Interviewer: The target is the tRNA threonylcarbamoyladenosine biosynthesis protein TsaE, from Bacteroidota: MERFEYTLEQIEQAAALCWDKLKQAHVMAFHGEMGSGKTTLIQAMCRLKRVRENVSSPTFAIINEYTYLDESRQLQVIHHIDLYRLRSVDEAIRAGVEDCLDAPGICLIEWPELITSLLPDDTIHIYLEMLADKKRRLQISPAREVFLSLKNNP

The starting minibinder is: RALPEEQRRPISLEEAREKLQQSFTRFLASGMSPEEFAEYRLEALERHYPIDEELRERARAEFLEFLRRRLREERR

Backbone model:
Amino acid sequence: MERFEYTLEQIEQAAALCWDKLKQAHVMAFHGEMGSGKTTLIQAMCRLKRVRENVSSPTFAIINEYTYLDESRQLQVIHHIDLYRLRSVDEAIRAGVEDCLDAPGICLIEWPELITSLLPDDTIHIYLEMLADKKRRLQISPAREVFLSLKNNP
Amino acid sequence: RALPEEQRRPISLEEAREKLQQSFTRFLASGMSPEEFAEYRLEALERHYPIDEELRERARAEFLEFLRRRLREERR
Repeated sequence: MERFEYTLEQIEQAAALCWDKLKQAHVMAFHGEMGSGKTTLIQAMCRLKRVRENVSSPTFAIINEYTYLDESRQLQVIHHIDLYRLRSVDEAIRAGVEDCLDAPGICLIEWPELITSLLPDDTIHIYLEMLADKKRRLQISPAREVFLSLKNNP
Repeated sequence: RALPEEQRRPISLEEAREKLQQSFTRFLASGMSPEEFAEYRLEALERHYPIDEELRERARAEFLEFLRRRLREERR
């Protein structure tokens, strides 16, 4: 498991590390308590790609969609998903989350624990925690987790 | 839902293979047969990508072989 500690002034380095991990995968799941900096890190990731839209957590909309042009000038899509208010896998499916996972583009998912059973096996898992002195610790678990067989959080 | 990506390009066999093979854990949780799950996954991809019949048949066959092989490995 790779680990990186950062302050707000260093957040762009953390965001760049996250993009580096997404080269071979298209879903990133952000774990962490409220206030751990999940949305702030996602905002930094989107800034690095020069996303056209304003980036905020989609707490009520569940799913926001952003676009950017990659280095080959191809249009890329980011699905920014916040599952905090949902109570079941069925609610996530009805909101369109499963379809987003299958769609072209990438998914950045806050509060992903509800849908562990839906995540692709190569999902990149990010664990954020707040440390003393306003530092944050980012831990990256490579994909191929098998939590589905042990836990299902409907 | 975003549909612009479907208008830009069809999915390749290699891309379809990758997306399908990343769903083995979901297959185990689904309770479906390999045949049922393969069809479920292919229908999901078709909502997002143009897939011609030849590519669909090849992707389905490869995915079924993958699922059956992985099931044998899990039973050891």

Designer: Every structure and change in binding here comes from a computer model's assessment of predicted interfaces, and none is measured.

Interviewer: What do the binder mutations A2Q and Q21K do in the first round?

Designer: They are predicted to be neutral, so the starting design remains the parent sequence. Loop residue A2 grazes target V77, while glutamine finds no steady partner. Position 21, in helix 1, only brushes target D121 with either side chain.

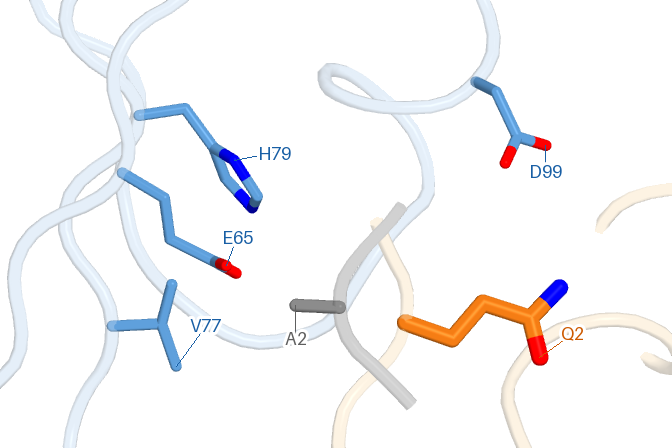
A2Q near target E65, V77, H79 and D99, with the old side chain gray, the new one orange and target residues blue. Dashes in these pictures mark polar contacts in a single prediction; the text follows the consensus of the predictions, so the two can differ.

Interviewer: What about Y49G?

Designer: It brings a large predicted loss and is dropped. This loop tyrosine rests against target P104, and with glycine the binder cannot be placed reliably. Aromatic rings pack well against proline, so the mutation probably removes an anchor.

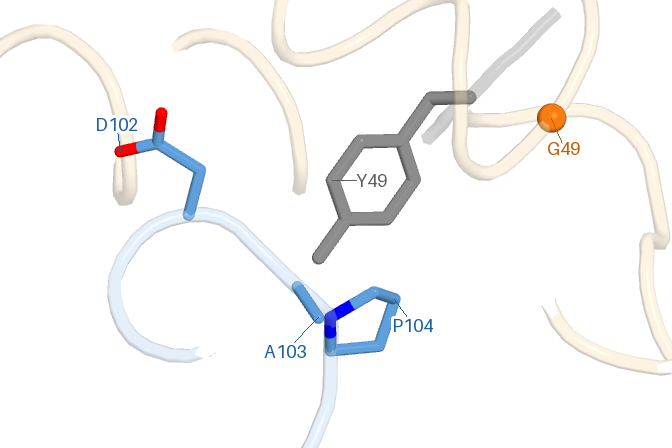
Y49G beside target D102, A103 and P104.

Interviewer: How do R41E and R47M fare together?

Designer: They are predicted to diminish binding sharply, and neither is kept. In helix 2, R41 forms a salt bridge with target D102, and R47 with target D99. The variant has no dependable pose. Removing positive charges and adding a negative one plausibly suits this acidic patch poorly, though I can't separate the mutations.

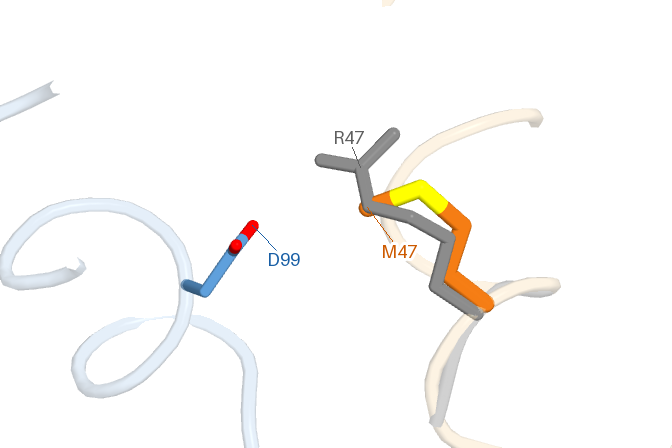
R47M near target D99, laid onto the parent's pose.

Interviewer: And K19G, in helix 1?

Designer: That is predicted to be strongly deleterious, so lysine stays. K19 only skims target H26, L101, D102 and A103, which hardly explains why the binder's placement becomes uncertain. Glycine may weaken the helix, or a long, positive side chain may matter here.

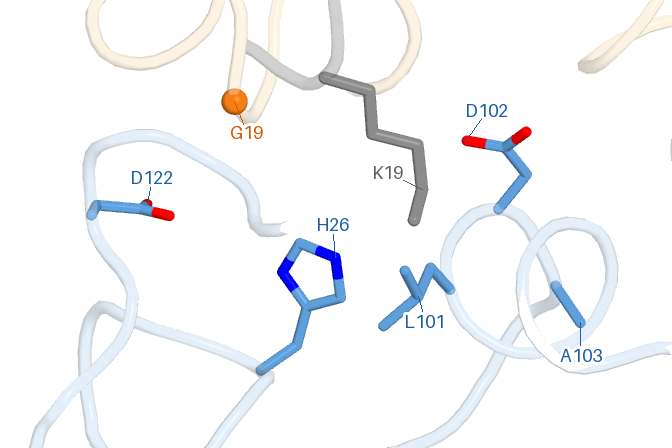
K19G laid onto the parent's pose, near target H26, L101, D102 and A103.

Interviewer: What happens with Q22R plus R26V?

Designer: A large predicted loss rules out this helix 1 pair. Q22 lies against target P120 and D122 and hydrogen bonds to the backbone of D121 and D122. R26 nestles against target E98 and L118, forming a salt bridge with E98. The variant has no clear pose, and either mutation could be responsible.

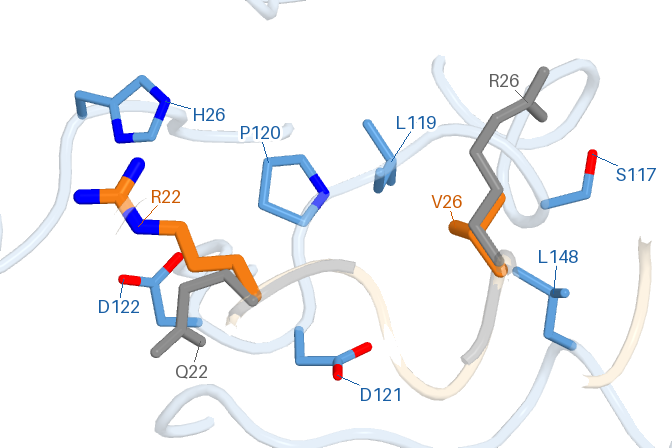
Q22R and R26V laid onto the parent's pose, near target S117, P120, D121 and D122.

Interviewer: What does R41Y do?

Designer: It is predicted to diminish binding greatly and is discarded. Tyrosine cannot reproduce the salt bridge to target D102, and no convincing pose emerges. The missing charge need not be the cause, however, since a rigid, bulky ring may simply fit badly here.

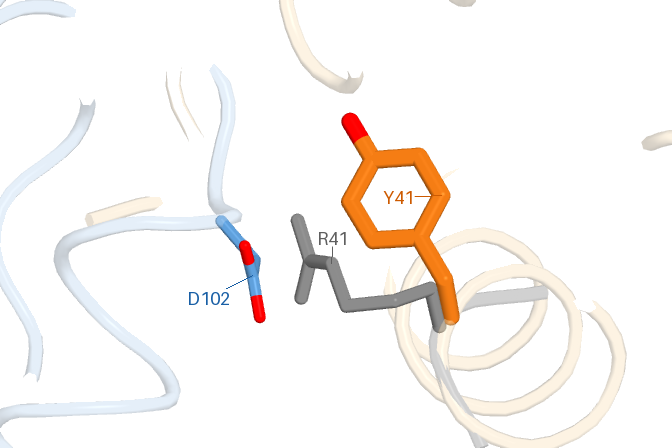
R41Y near target D102, laid onto the parent's pose.

Interviewer: And R26V by itself?

Designer: Even alone it gives a large predicted loss, so R26 stays. The binder no longer settles into a reliable position. Arginine offers a long stem for target L118 and a charged tip for target E98, and short, branched valine presumably serves neither.

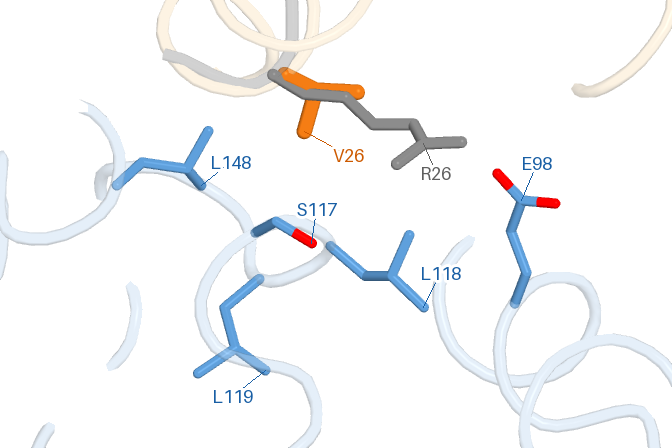
R26V laid onto the parent's pose, near target E98, S117 and L118.

Interviewer: How about A2G with F24D?

Designer: The pair is predicted to be highly deleterious and is rejected. A2 has only its glancing contact with target V77, while F24, in helix 1, hydrogen bonds through its backbone to target D121. The variant's pose is uncertain. I suspect the new aspartate repels D121 or destabilizes the binder, but its effect isn't isolated.

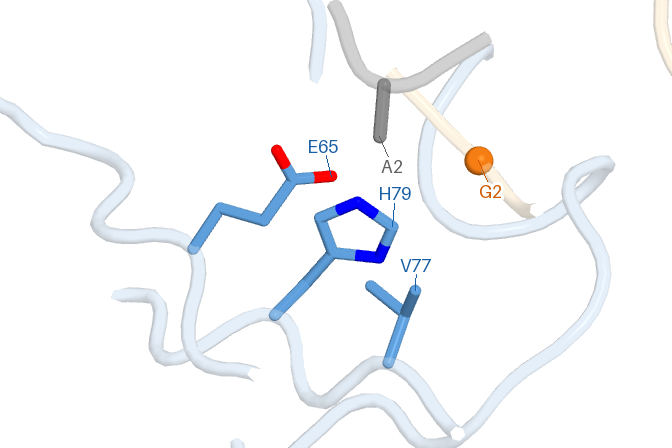
A2G near target E65, V77 and H79.

Interviewer: What does F24Y give?

Designer: There is no real predicted change, and the parent sequence stands. The pose shifts, but the backbone hydrogen bond to target D121 survives. That bond doesn't use the side chain, which may be why a similar ring is tolerated.

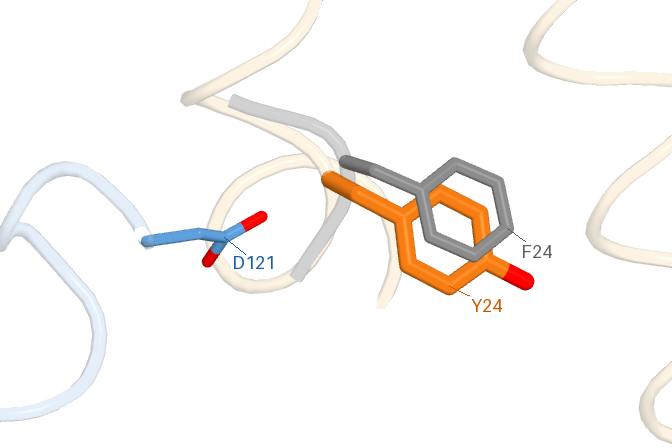
F24Y beside target D121.

Interviewer: What about A44R, in helix 2?

Designer: It is predicted to be neutral and isn't adopted. Alanine just reaches target D102, whereas arginine, in a shifted pose, leans on target E98 and forms salt bridges with E98, D99 and D102. These contacts don't explain the flat result, though the cost of pulling charges out of water may offset them.

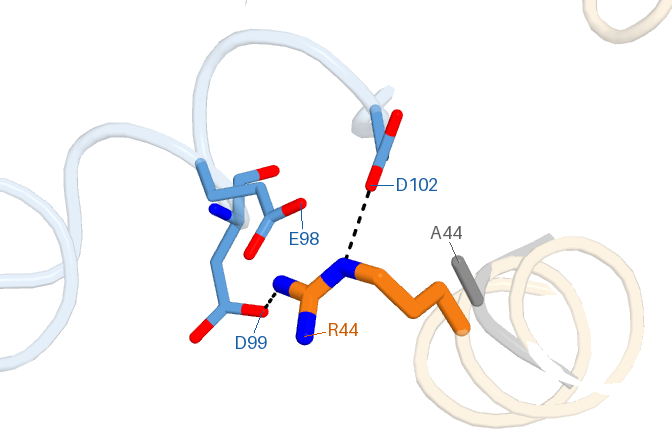
A44R with target E98, D99 and D102.

Interviewer: And A2K with R8W?

Designer: Predicted binding stays about level, so neither loop mutation is kept. Position 2 gives up its faint contact with target V77, and position 8, previously without a steady partner, now grazes target P104. Both seem peripheral.

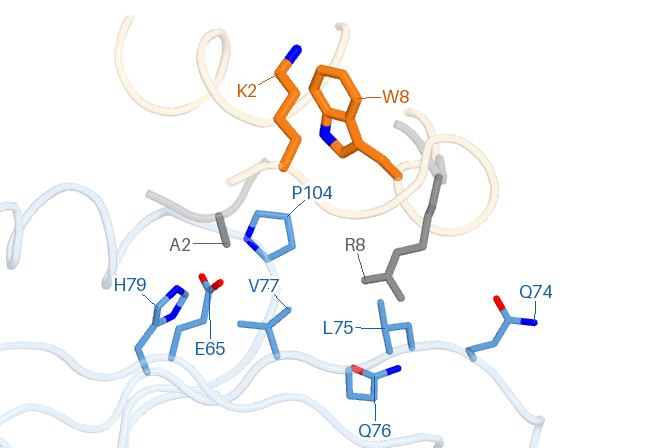
R8W and A2K near target Q74, L75, Q76, V77 and P104.

Interviewer: What comes of R8Q and Y49R?

Designer: They give a predicted loss and are set aside. R8 has no lasting target contact to lose, but Y49 lies against target P104, and the variant can't be positioned with confidence. Losing the ring is the likelier cause.

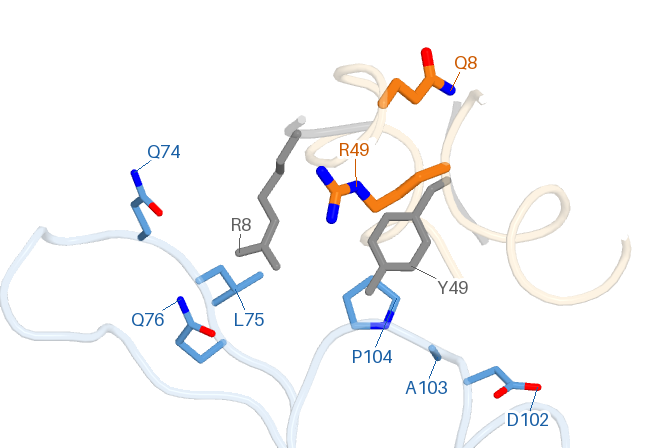
Y49R and R8Q near target Q76, D102, A103 and P104.

Interviewer: And R8Q with Y49W?

Designer: This pair is predicted to be neutral, leaving the parent sequence unchanged. Q8 has no steady partner. Tryptophan keeps the packing against target P104 and hydrogen bonds to the backbone of target D102, while the pose shifts and binder H48 loses its packing with P104. Since both rounds share R8Q, the comparison favors an aromatic residue over arginine at 49.

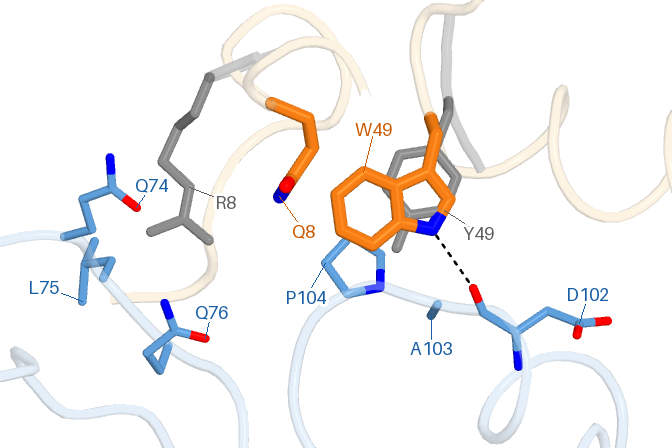
Y49W and R8Q near target Q76, D102, A103 and P104.

Interviewer: How do E18R and Q22S fare in helix 1?

Designer: They are predicted to boost binding, and both enter the parent sequence. E18 has no stable target contact, but arginine lies against target Q24 and forms a salt bridge with target D122. Serine keeps the packing with target P120 and the backbone bond to D121, while giving up glutamine's contacts with D122. Reversing a negative charge beside this acidic loop plausibly helps, though neither mutation can take sole credit. Binder R70 also comes near target R144, a like charge.

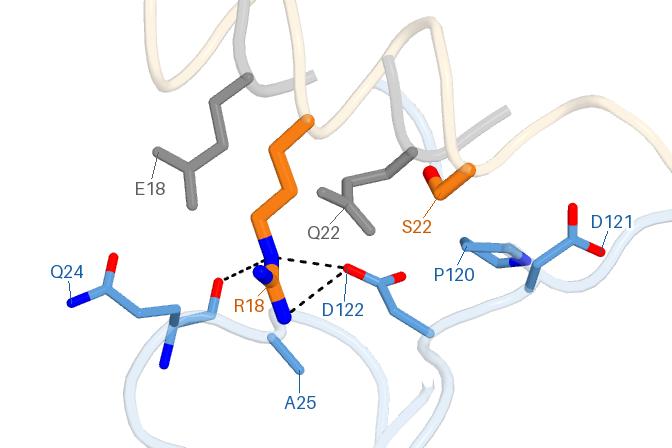
Q22S and E18R with target Q24, P120, D121 and D122.

Interviewer: What about E15R with Y40L?

Designer: That combination is predicted to be deleterious and is dropped. Position 15, in helix 1, goes from no steady contact to brushing target H26. In helix 2, leucine loses tyrosine's hydrogen bond to target E98. The pose shifts, binder R26 loses a salt bridge that it makes with target D102 in the parent, and binder R70 leaves target R144. A weaker hold on the acidic patch may explain the result.

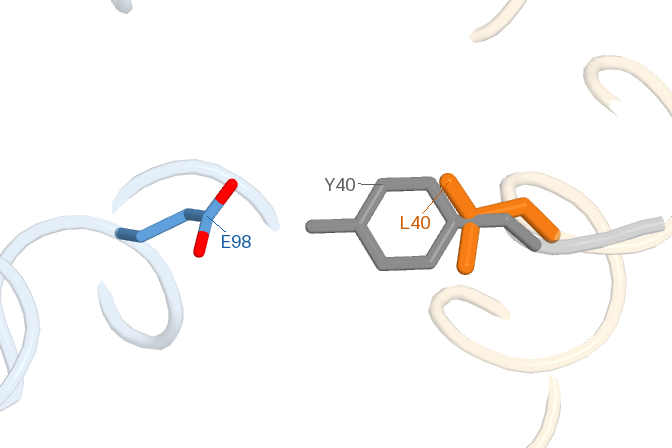
Y40L near target E98.

Interviewer: What do R18A and Y49M do?

Designer: The predicted loss is large, so neither is retained. Alanine can't replace arginine's contacts with target Q24 and D122, and methionine offers target P104 no ring. With no trustworthy pose and both changes made together, I can't divide the blame.

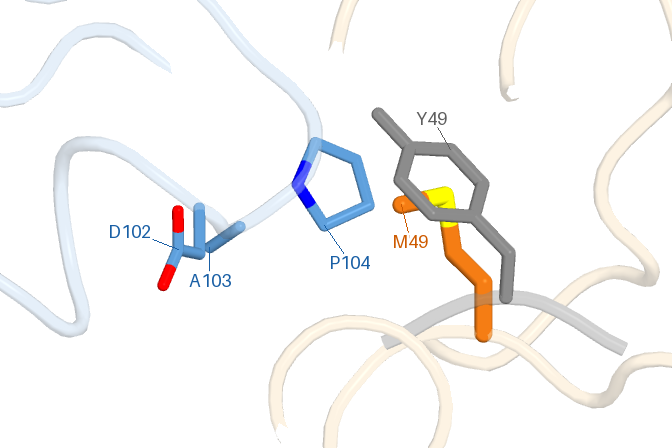
Y49M beside target D102, A103 and P104.

Interviewer: And K19R?

Designer: It gives a predicted gain and joins the parent sequence. Where lysine only skims target L101, D102 and A103, arginine rests against target H26 and hydrogen bonds to the backbone of D102 and A103. Its broad tip, rich in hydrogen bond donors, probably suits those backbone oxygens. As the pose shifts, binder L3 meets target V77, binder R18 hydrogen bonds to target H26, and binder R70 moves away from target R144.

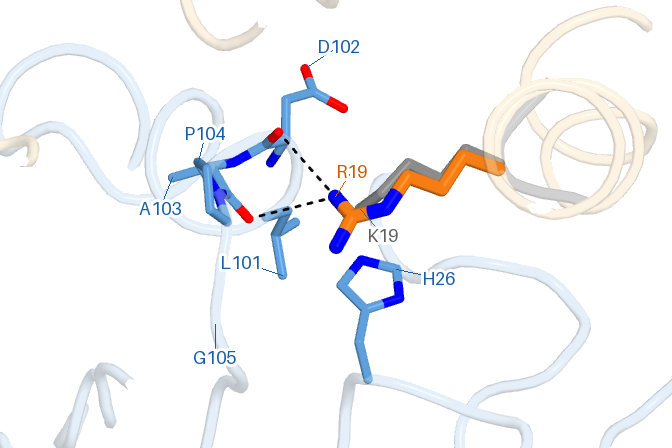
K19R with target H26, L101, D102 and A103.

Interviewer: How does R41M with P50S turn out?

Designer: The pair is predicted to be beneficial, and both are carried forward. Methionine trades the salt bridge with target D102 for a light touch, and loop position 50 has no steady target contact before or after. Binder A44 gains packing against target D102 and binder R26 against target E98, while binder L3 loses its packing with target V77. Flexible methionine may let its neighbors settle where tyrosine would not, but serine could also contribute by relaxing the loop.

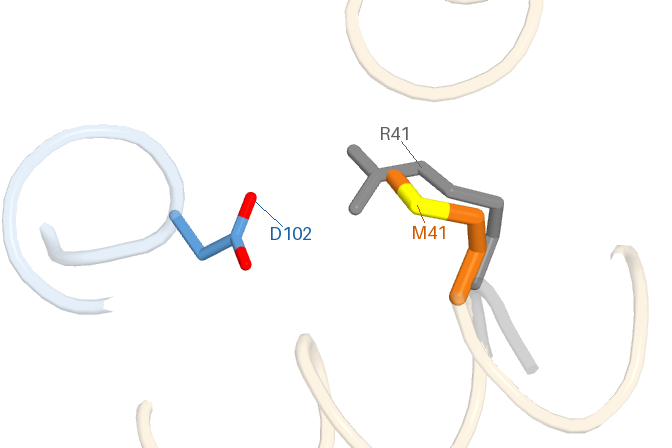
R41M near target D102.

Interviewer: What about R9N with R26V?

Designer: They are predicted to diminish binding severely and are rejected. In the parent, loop residue R9 sits against target P104, while R26 lies along target E98 and L118 and forms salt bridges with E98 and D102. The variant lacks a reliable pose. Given its earlier result alone, R26V is probably enough to explain this, leaving the effect of R9N unknown.

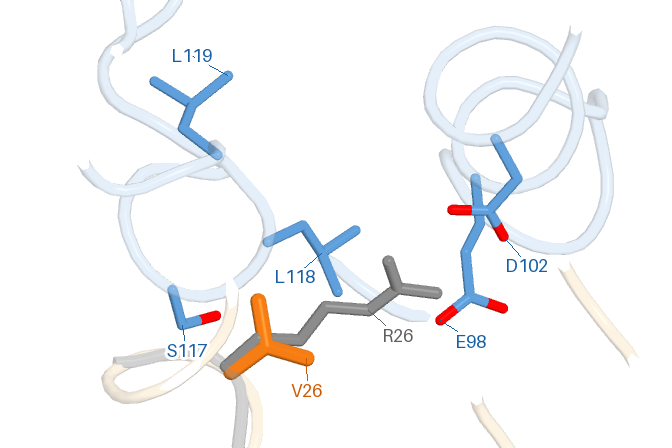
R26V laid onto the parent's pose, near target E98, D102 and L118.

Interviewer: Which design is best overall?

Designer: It carries E18R, K19R, Q22S, R41M and P50S, with a large predicted gain over the start and a confidently modelled interface. Its sequence is: RALPEEQRRPISLEEARRRLQSSFTRFLASGMSPEEFAEYMLEALERHYSIDEELRERARAEFLEFLRRRLREERR

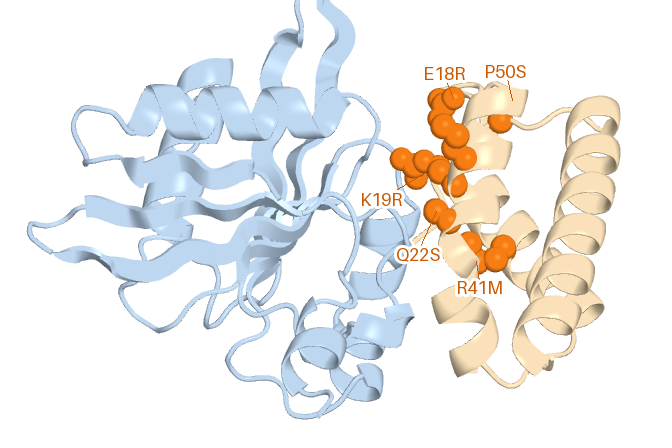
The whole final complex, with the target pale blue, the binder pale orange and side chains that differ from the start as orange spheres.

Interviewer: So what does this target want from a binder?

Designer: The predictions favor well-placed arginines and hydrogen bond donors around target E98, D99 and D102. Binder R26 pairs with E98 and D102 while covering target L118, binder R47 pairs with D99, and binder Y40 hydrogen bonds to E98. At binder position 19, arginine is preferred for reaching target H26 and the backbone of D102 and A103. Target P104 favors an aromatic ring at binder position 49, supported by binder H48 and R9. Target D121 is held by the backbone of binder S22, F24 and T25, plus the threonine hydroxyl.

Arginine at 18 with serine at 22 is favored as a pair, although the R18 salt bridge isn't among the final contacts, and so is methionine at 41 with serine at 50. Extra salt bridges don't guarantee a predicted gain, and alanine suffices at 44. The predictions argue against valine at 26, glycine at 19, tyrosine at 41 and losing the ring at 49. Less certainly, since those mutations come in pairs, they also disfavor leucine at 40 and acidic residues at 24 or 41, close to the target's aspartates.